A Minibinder Against a Large Polyvalent Protein Associated Domain-Containing Protein

Target sequence: MITNADLTIFNKRRIEKATGRPVYFRTWIKGVSFYTDQKVRVTEDAGVISKDIYKVRIPEDADTEGKPYVDAEKYKSMTDEEAAGCWTIDNDDLFGKGLLPEFEKEADFLRRQYTGKVVSFSDNQRGGLPHFRIGGV

Starting binder sequence: QLSESEENFMMDKYEEVLEELPEPATERQLRRAMRKYLRRSRKGRRFAYRQIREYLAYFRRKAAQ

Structure prediction before any mutation:
Amino acid sequence: MITNADLTIFNKRRIEKATGRPVYFRTWIKGVSFYTDQKVRVTEDAGVISKDIYKVRIPEDADTEGKPYVDAEKYKSMTDEEAAGCWTIDNDDLFGKGLLPEFEKEADFLRRQYTGKVVSFSDNQRGGLPHFRIGGV
Amino acid sequence: QLSESEENFMMDKYEEVLEELPEPATERQLRRAMRKYLRRSRKGRRFAYRQIREYLAYFRRKAAQ
Repeated sequence: MITNADLTIFNKRRIEKATGRPVYFRTWIKGVSFYTDQKVRVTEDAGVISKDIYKVRIPEDADTEGKPYVDAEKYKSMTDEEAAGCWTIDNDDLFGKGLLPEFEKEADFLRRQYTGKVVSFSDNQRGGLPHFRIGGV
Repeated sequence: QLSESEENFMMDKYEEVLEELPEPATERQLRRAMRKYLRRSRKGRRFAYRQIREYLAYFRRKAAQ
């Protein structure tokens, strides 16, 4: 599969009661296909919002820091110790182009170019080139 | 170089083509199935051949494992 970038994924673990902030575990993934699919103006009750839509393809053989993929349901059932050695894809997980550092505030992360929140995903085993496909905004 | 939107389009069409082919497909089968996209432009043709090369390399690596 043709790749053009690296990826960082932040898997949502929980929301801390004391701070109201989400907790994420980061994984760097080397060798992905990362494209801006289109720019979209969102006209909702809150007015016009300009958003980039991203399409990301993660090959099965991508370098994931040696962490196995586990499905999102399994990941949620894990302890933090177990989950730290794995990665997943689920809606509301965050992603960004490149090998990105940790962030303090979700809103600051999402203001960066080429970052988004997972809104769809699939495990595409067909076509002789297995990969995960992520749609995000 | 193709634009980002043209590359994304080619990636989408490549995936659609592969869904209808055996695993592994031969180079001839891939070229035949991608014929429409091989005729688009010189840049598009180069990108499509690169996709075919990456596909064949993947299965060579899998066979060596």

The target is a large polyvalent protein associated domain-containing protein, possibly a single domain of it. Strands at the site present Y35, T36, H131 and a basic patch of K55, R57 and R133. Loops supply M1 to T3, E60, D61 and R126 to P130. The 65-residue binder faces the strands with helix 1 and the loops mainly with helix 3.

All structures and outcomes here are computed predictions, not measurements. Each step modifies the best design so far, called the parent.

Step 1. Should the binder carry N8S and E54D, its predicted affinity holds about steady. On helix 1, serine keeps the packing against target Y35 but loses the hydrogen bond to target D37. On helix 3, aspartate stays against target M1, bonds to its backbone and reaches target I2. Loss and gain may cancel, and the parent stays.

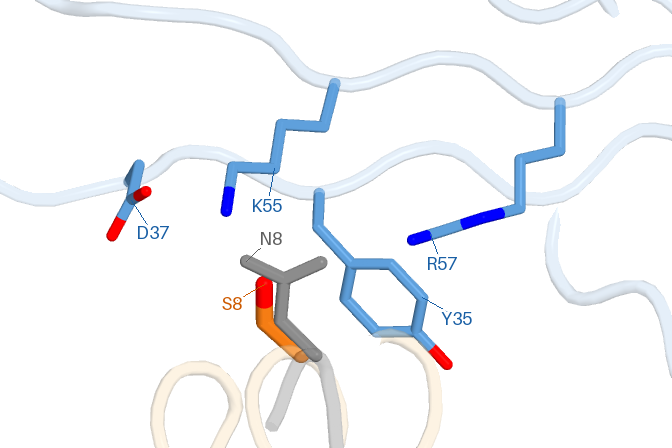
N8S near target Y35, D37, K55 and R57, with the old side chain gray, the new one orange and target residues blue. Dashes in these pictures mark polar contacts in a single prediction; the text counts only contacts that most of the models share.

Step 2. For N8V, M11F, D12K and L18Y, all on helix 1, the affinity prediction is sharply down. The binder can no longer be placed reliably. The parent's D12 forms salt bridges with target K55, R57 and R133, so lysine plausibly meets repulsion, although the other substitutions may contribute.

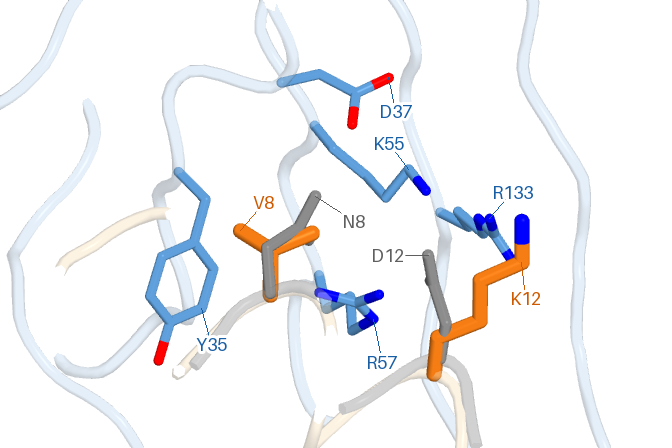
N8V and D12K on the parent's pose, near target Y35, K55, R57 and R133.

Step 3. The binder with E4N, F47V, R50Q and E54F is predicted to fall far short of the parent. Its position becomes uncertain. In the parent, E4 hydrogen-bonds to target T36, while F47, R50 and E54 on helix 3 cover target M1 and I2. Altering both regions together may remove too much support.

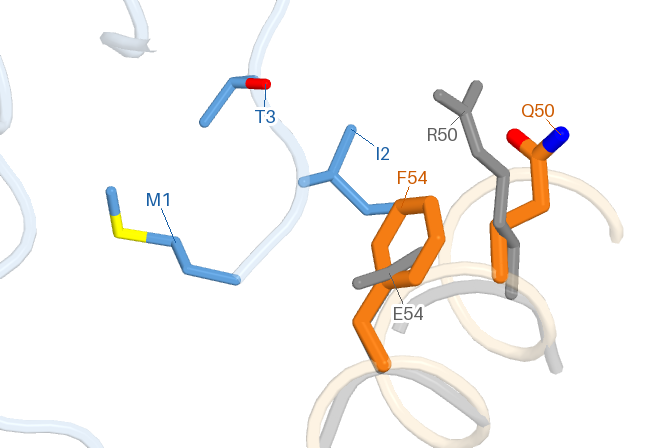
E54F and R50Q on the parent's pose, beside target M1, I2 and T3.

Step 4. Should the binder carry E4P, N8D, F47L and Q51L, its expected affinity drops steeply. No dependable complex emerges. Proline cannot reproduce E4's hydrogen bonds to target T36, and aspartate may repel target D37, the former partner of binder N8. Both leucines replace residues that rest on target I2.

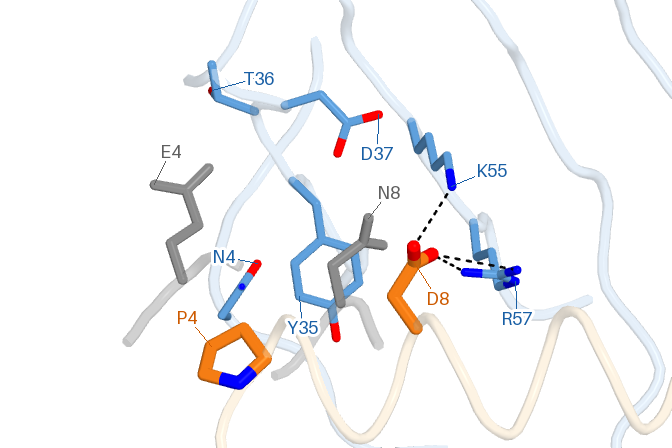
N8D and E4P near target Y35, T36 and D37.

Step 5. With E4L, Y14F, E15T and E54L, modelled affinity is far lower. The binding geometry is unresolved. The parent's E15, on helix 1, pairs with target R57 and R133 and hydrogen-bonds to target H131. Short, neutral threonine probably cannot fill that role, but its effect is not isolated.

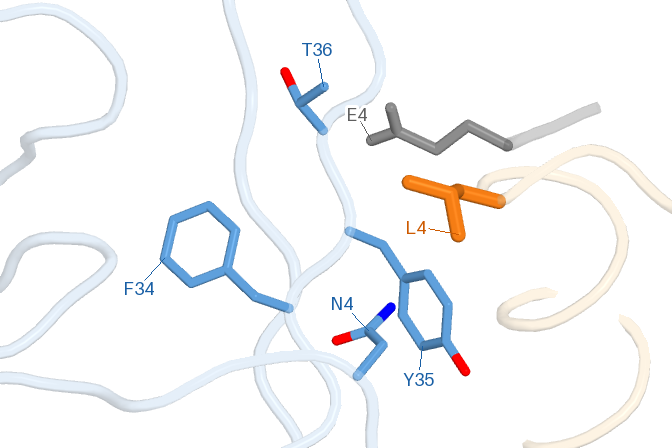
E4L beside target F34, Y35 and T36.

Step 6. The binder with D12A and E23L is predicted to roughly match the parent. Alanine gives up the salt bridges to the basic patch. Leucine, in the loop after helix 1, trades a backbone hydrogen bond at target G128 for packing that extends to target G127. Binder Y14 and Y55 gain contact with target L129, and binder K62 pairs with target E60, perhaps compensating. The starting design remains the parent.

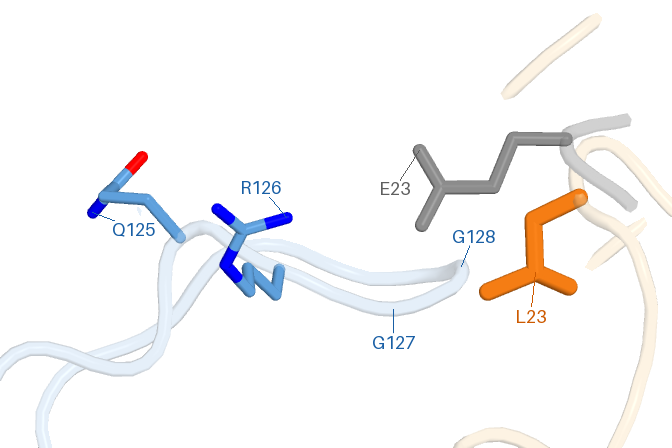
E23L beside target R126, G127 and G128.

Step 7. Should the binder carry E4P and R50L, its predicted affinity falls. It has no trustworthy placement. Removing the glutamate that bonds to target T36 may matter, as may shortening the side chain lying against target I2.

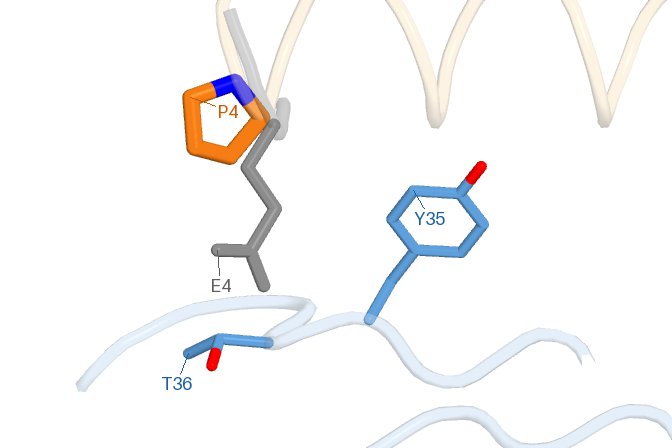
E4P on the parent's pose, near target Y35 and T36.

Step 8. For E4M, D12Y, E54L and F59Y, computed affinity is down by a wide margin. The complex is too uncertain to show why. The substitutions remove acidic side chains facing target T36, the basic patch and target M1, and add a hydroxyl to the ring beside target G128.

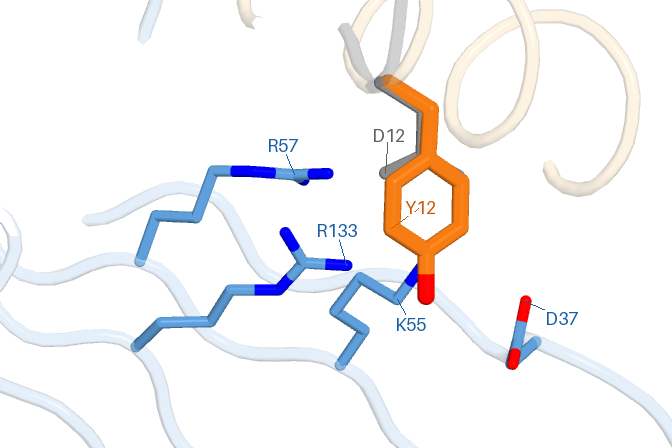
D12Y on the parent's pose, near target K55, R57 and R133.

Step 9. The binder with N8E and E23V is predicted to outbind the parent. Glutamate keeps the contact with target Y35 and exchanges the hydrogen bond to target D37 for salt bridges with target K55 and R57. Its length and charge appear to suit that patch. Valine loses the bond to target G128 but lies against both loop glycines, whose lack of side chains allows close approach. Either substitution may drive the gain, and both enter the new parent.

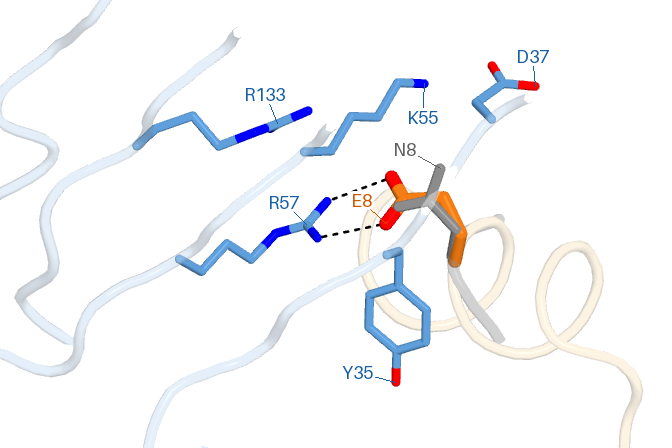
N8E among target Y35, D37, K55, R57 and R133.

Step 10. Should the binder carry M11L, E19L, A48V and F59Q, its predicted affinity rises. Binder L11 keeps target Y35 while releasing target M1 and R57. Leucine at 19 rests against target R126, where glutamate only grazed target G127. Glutamine at 59 replaces ring packing with a hydrogen bond to the backbone of target G128, a plausible match for an exposed glycine. Position 48 has no lasting target contact before or after. All four are carried forward.

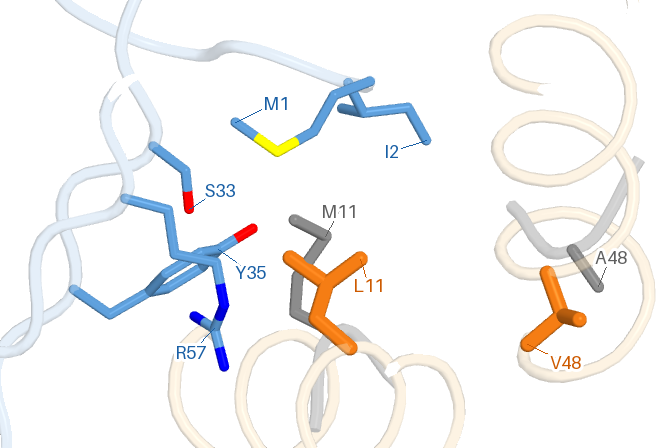
M11L and A48V, with target M1, I2, Y35 and R57.

Step 11. With L11M, Y14G, V23E and R40K, the affinity prediction is much lower. The binder shifts, and its residue 23 leaves the target's glycines for target M1. Position 11 still meets target Y35, and position 40, on helix 2, stays out of contact. Binder Y14 only brushed target L129, so glycine might act by loosening helix 1.

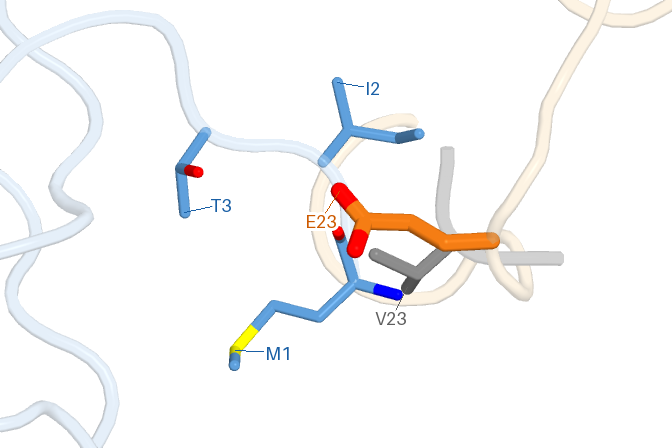
V23E near target M1, I2 and T3, with the parent overlaid on the variant's pose.

Step 12. The binder with E8N, M10W, V23E and R40K is expected to underperform the parent greatly. This reverses step 9 and changes two positions outside the interface. Asparagine offers a hydrogen bond to target R57 in place of salt bridges, while glutamate at 23 moves to target R126 and G127. Binder E15, L19 and Y58 also lose interactions. The result fits a preference for E8 and V23 without isolating either.

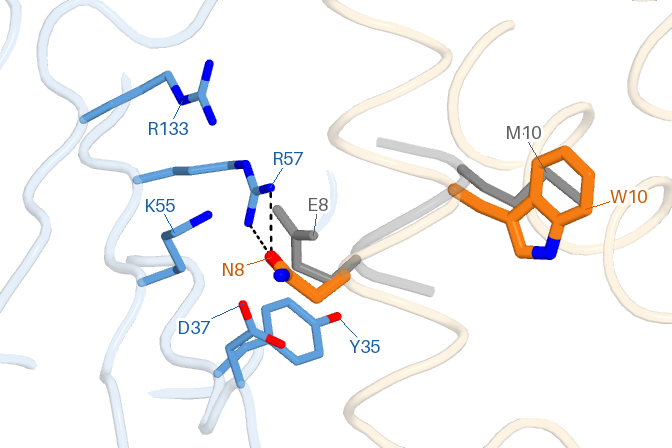
E8N and M10W, with target Y35, K55 and R57.

Step 13. Should the binder carry L11Y, E15V, R50Y and E54F, its modelled affinity falls sharply. No clear binding arrangement remains. Valine cannot form E15's salt bridges with target R57 and R133, and the new rings may crowd target Y35, M1 and I2.

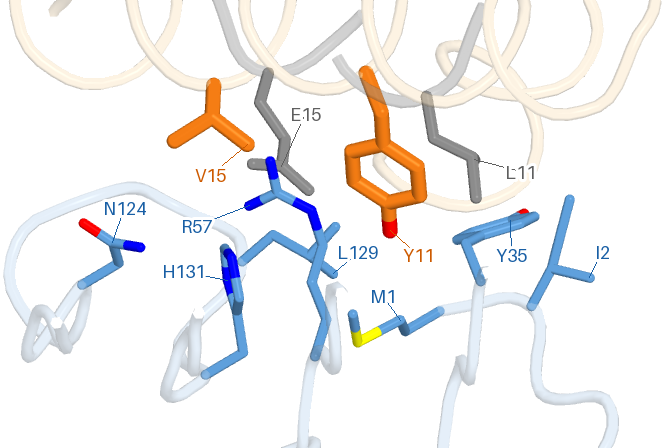
E15V and L11Y near target Y35, R57 and H131.

Step 14. For E4W, E8Q, D12E and V23S, predicted affinity is heavily reduced. The binder's placement is doubtful, so only the parent offers clues. Glutamine removes the charge paired with target K55 and R57, tryptophan replaces a partner of target T36, and serine offers the glycines less surface. D12E keeps its charge but changes its reach.

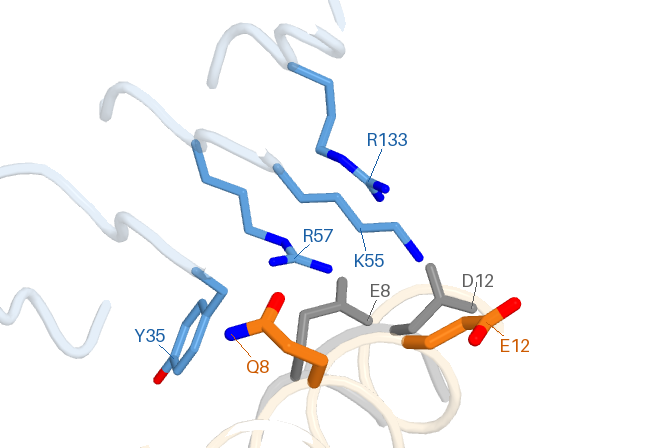
E8Q and D12E on the parent's pose, near target K55, R57 and R133.

Step 15. The binder with G44A and Q51M, both on helix 3, is predicted to bind more tightly than the parent. Methionine loses glutamine's hydrogen bond to the backbone of target I2 but keeps packing against this hydrophobic residue. Binder R50 gains a bond to the backbone of target T3. Position 44 stays clear of the target, though alanine may steady the helix. Both substitutions are kept.

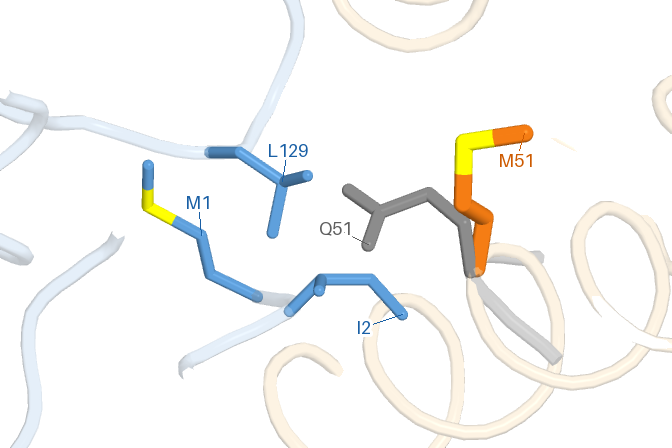
Q51M near target M1, I2 and L129.

Step 16. Should the binder carry L18M, L19N, F47W and R50F, its expected affinity declines. It docks differently, with positions 47 and 50 leaving target I2 for target L129. Residue 18 moves from target G127 and L129 to target R126, which asparagine at 19 hardly reaches. The new rings may fit poorly around target I2.

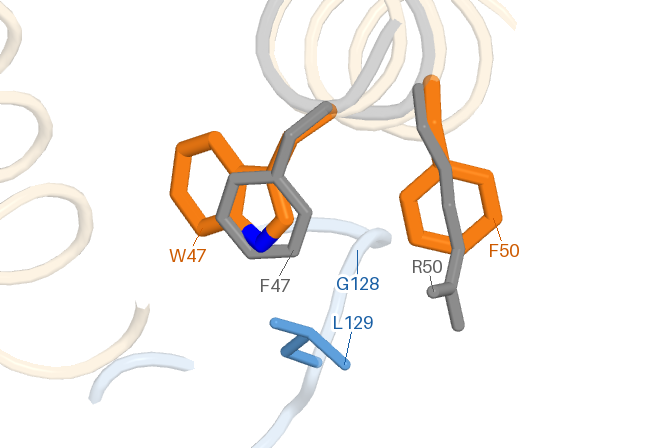
R50F and F47W near target G128 and L129, with the parent overlaid on the variant's pose.

Step 17. With E7R and L11E, computed affinity is far down. Arginine loses the hydrogen bond to target Y35, and binder R50 loses its bond to target T3. Glutamate at 11 gives up target I2, yet bonds to target S33 and Y35 and pairs with target R57. These contacts alone do not explain so large a drop. Burying a charge where leucine sat may be costly.

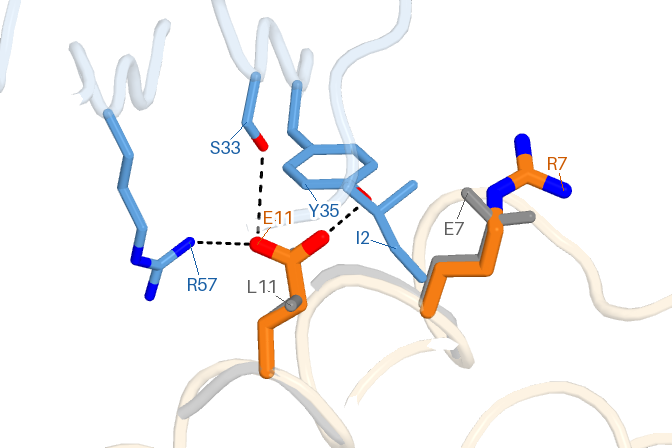
L11E and E7R near target I2, S33, Y35 and R57.

Step 18. The binder with D12M and L18T is predicted to trail the parent by a long way. It finds no well-defined position. Methionine cannot pair with target R57 and R133, and threonine offers less surface to target G127 and L129. Since D12A was tolerated in an earlier background, lost charge may not be the whole explanation.

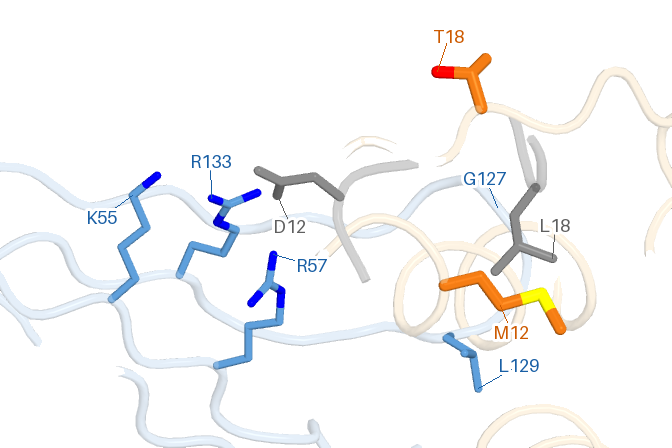
L18T and D12M on the parent's pose, near target R57, G127, L129 and R133.

The best design comes from step 15 and carries N8E, M11L, E19L, E23V, G44A, A48V, Q51M and F59Q. It is predicted to bind far better than the starting design, with a confidently modelled interface.

Final binder sequence: QLSESEEEFMLDKYEEVLLELPVPATERQLRRAMRKYLRRSRKARRFVYRMIREYLAYQRRKAAQ

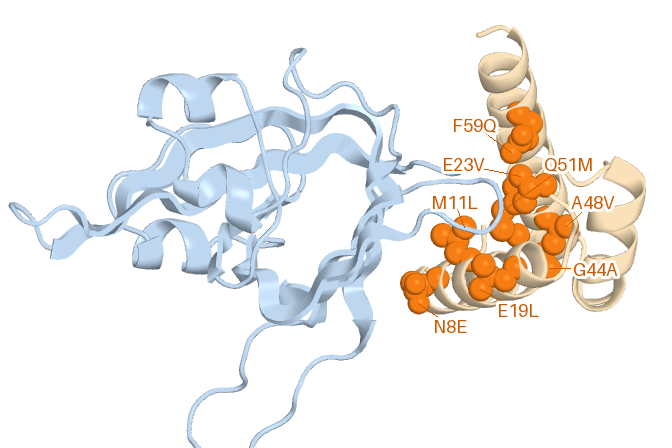
The final complex, with the target pale blue, the binder pale orange and side chains that differ from the start as orange spheres.

The predictions favor an acidic face on helix 1, with E8, D12 and E15 meeting the target's K55, R57 and R133. Binder E4 hydrogen-bonds to target T36, while E7 and a nonpolar L11 engage target Y35. Along the target's R126 to P130 loop, they favor aliphatic side chains at binder positions 18, 19 and 23, retained tyrosines at 55 and 58, and a hydrogen-bonding glutamine at 59. On helix 3, F47, R50, M51 and E54 enclose target I2, and R61 pairs with target D61.

They disfavor designs that add positive charge to helix 1's binding face, put glycine within that helix, place a charge at 11 or bring new aromatic rings against the target's N-terminus. Every variant replacing binder E4 or E15 is also predicted to bind less well. Because the substitutions come in groups, these preferences are firmer for combinations than for any single residue.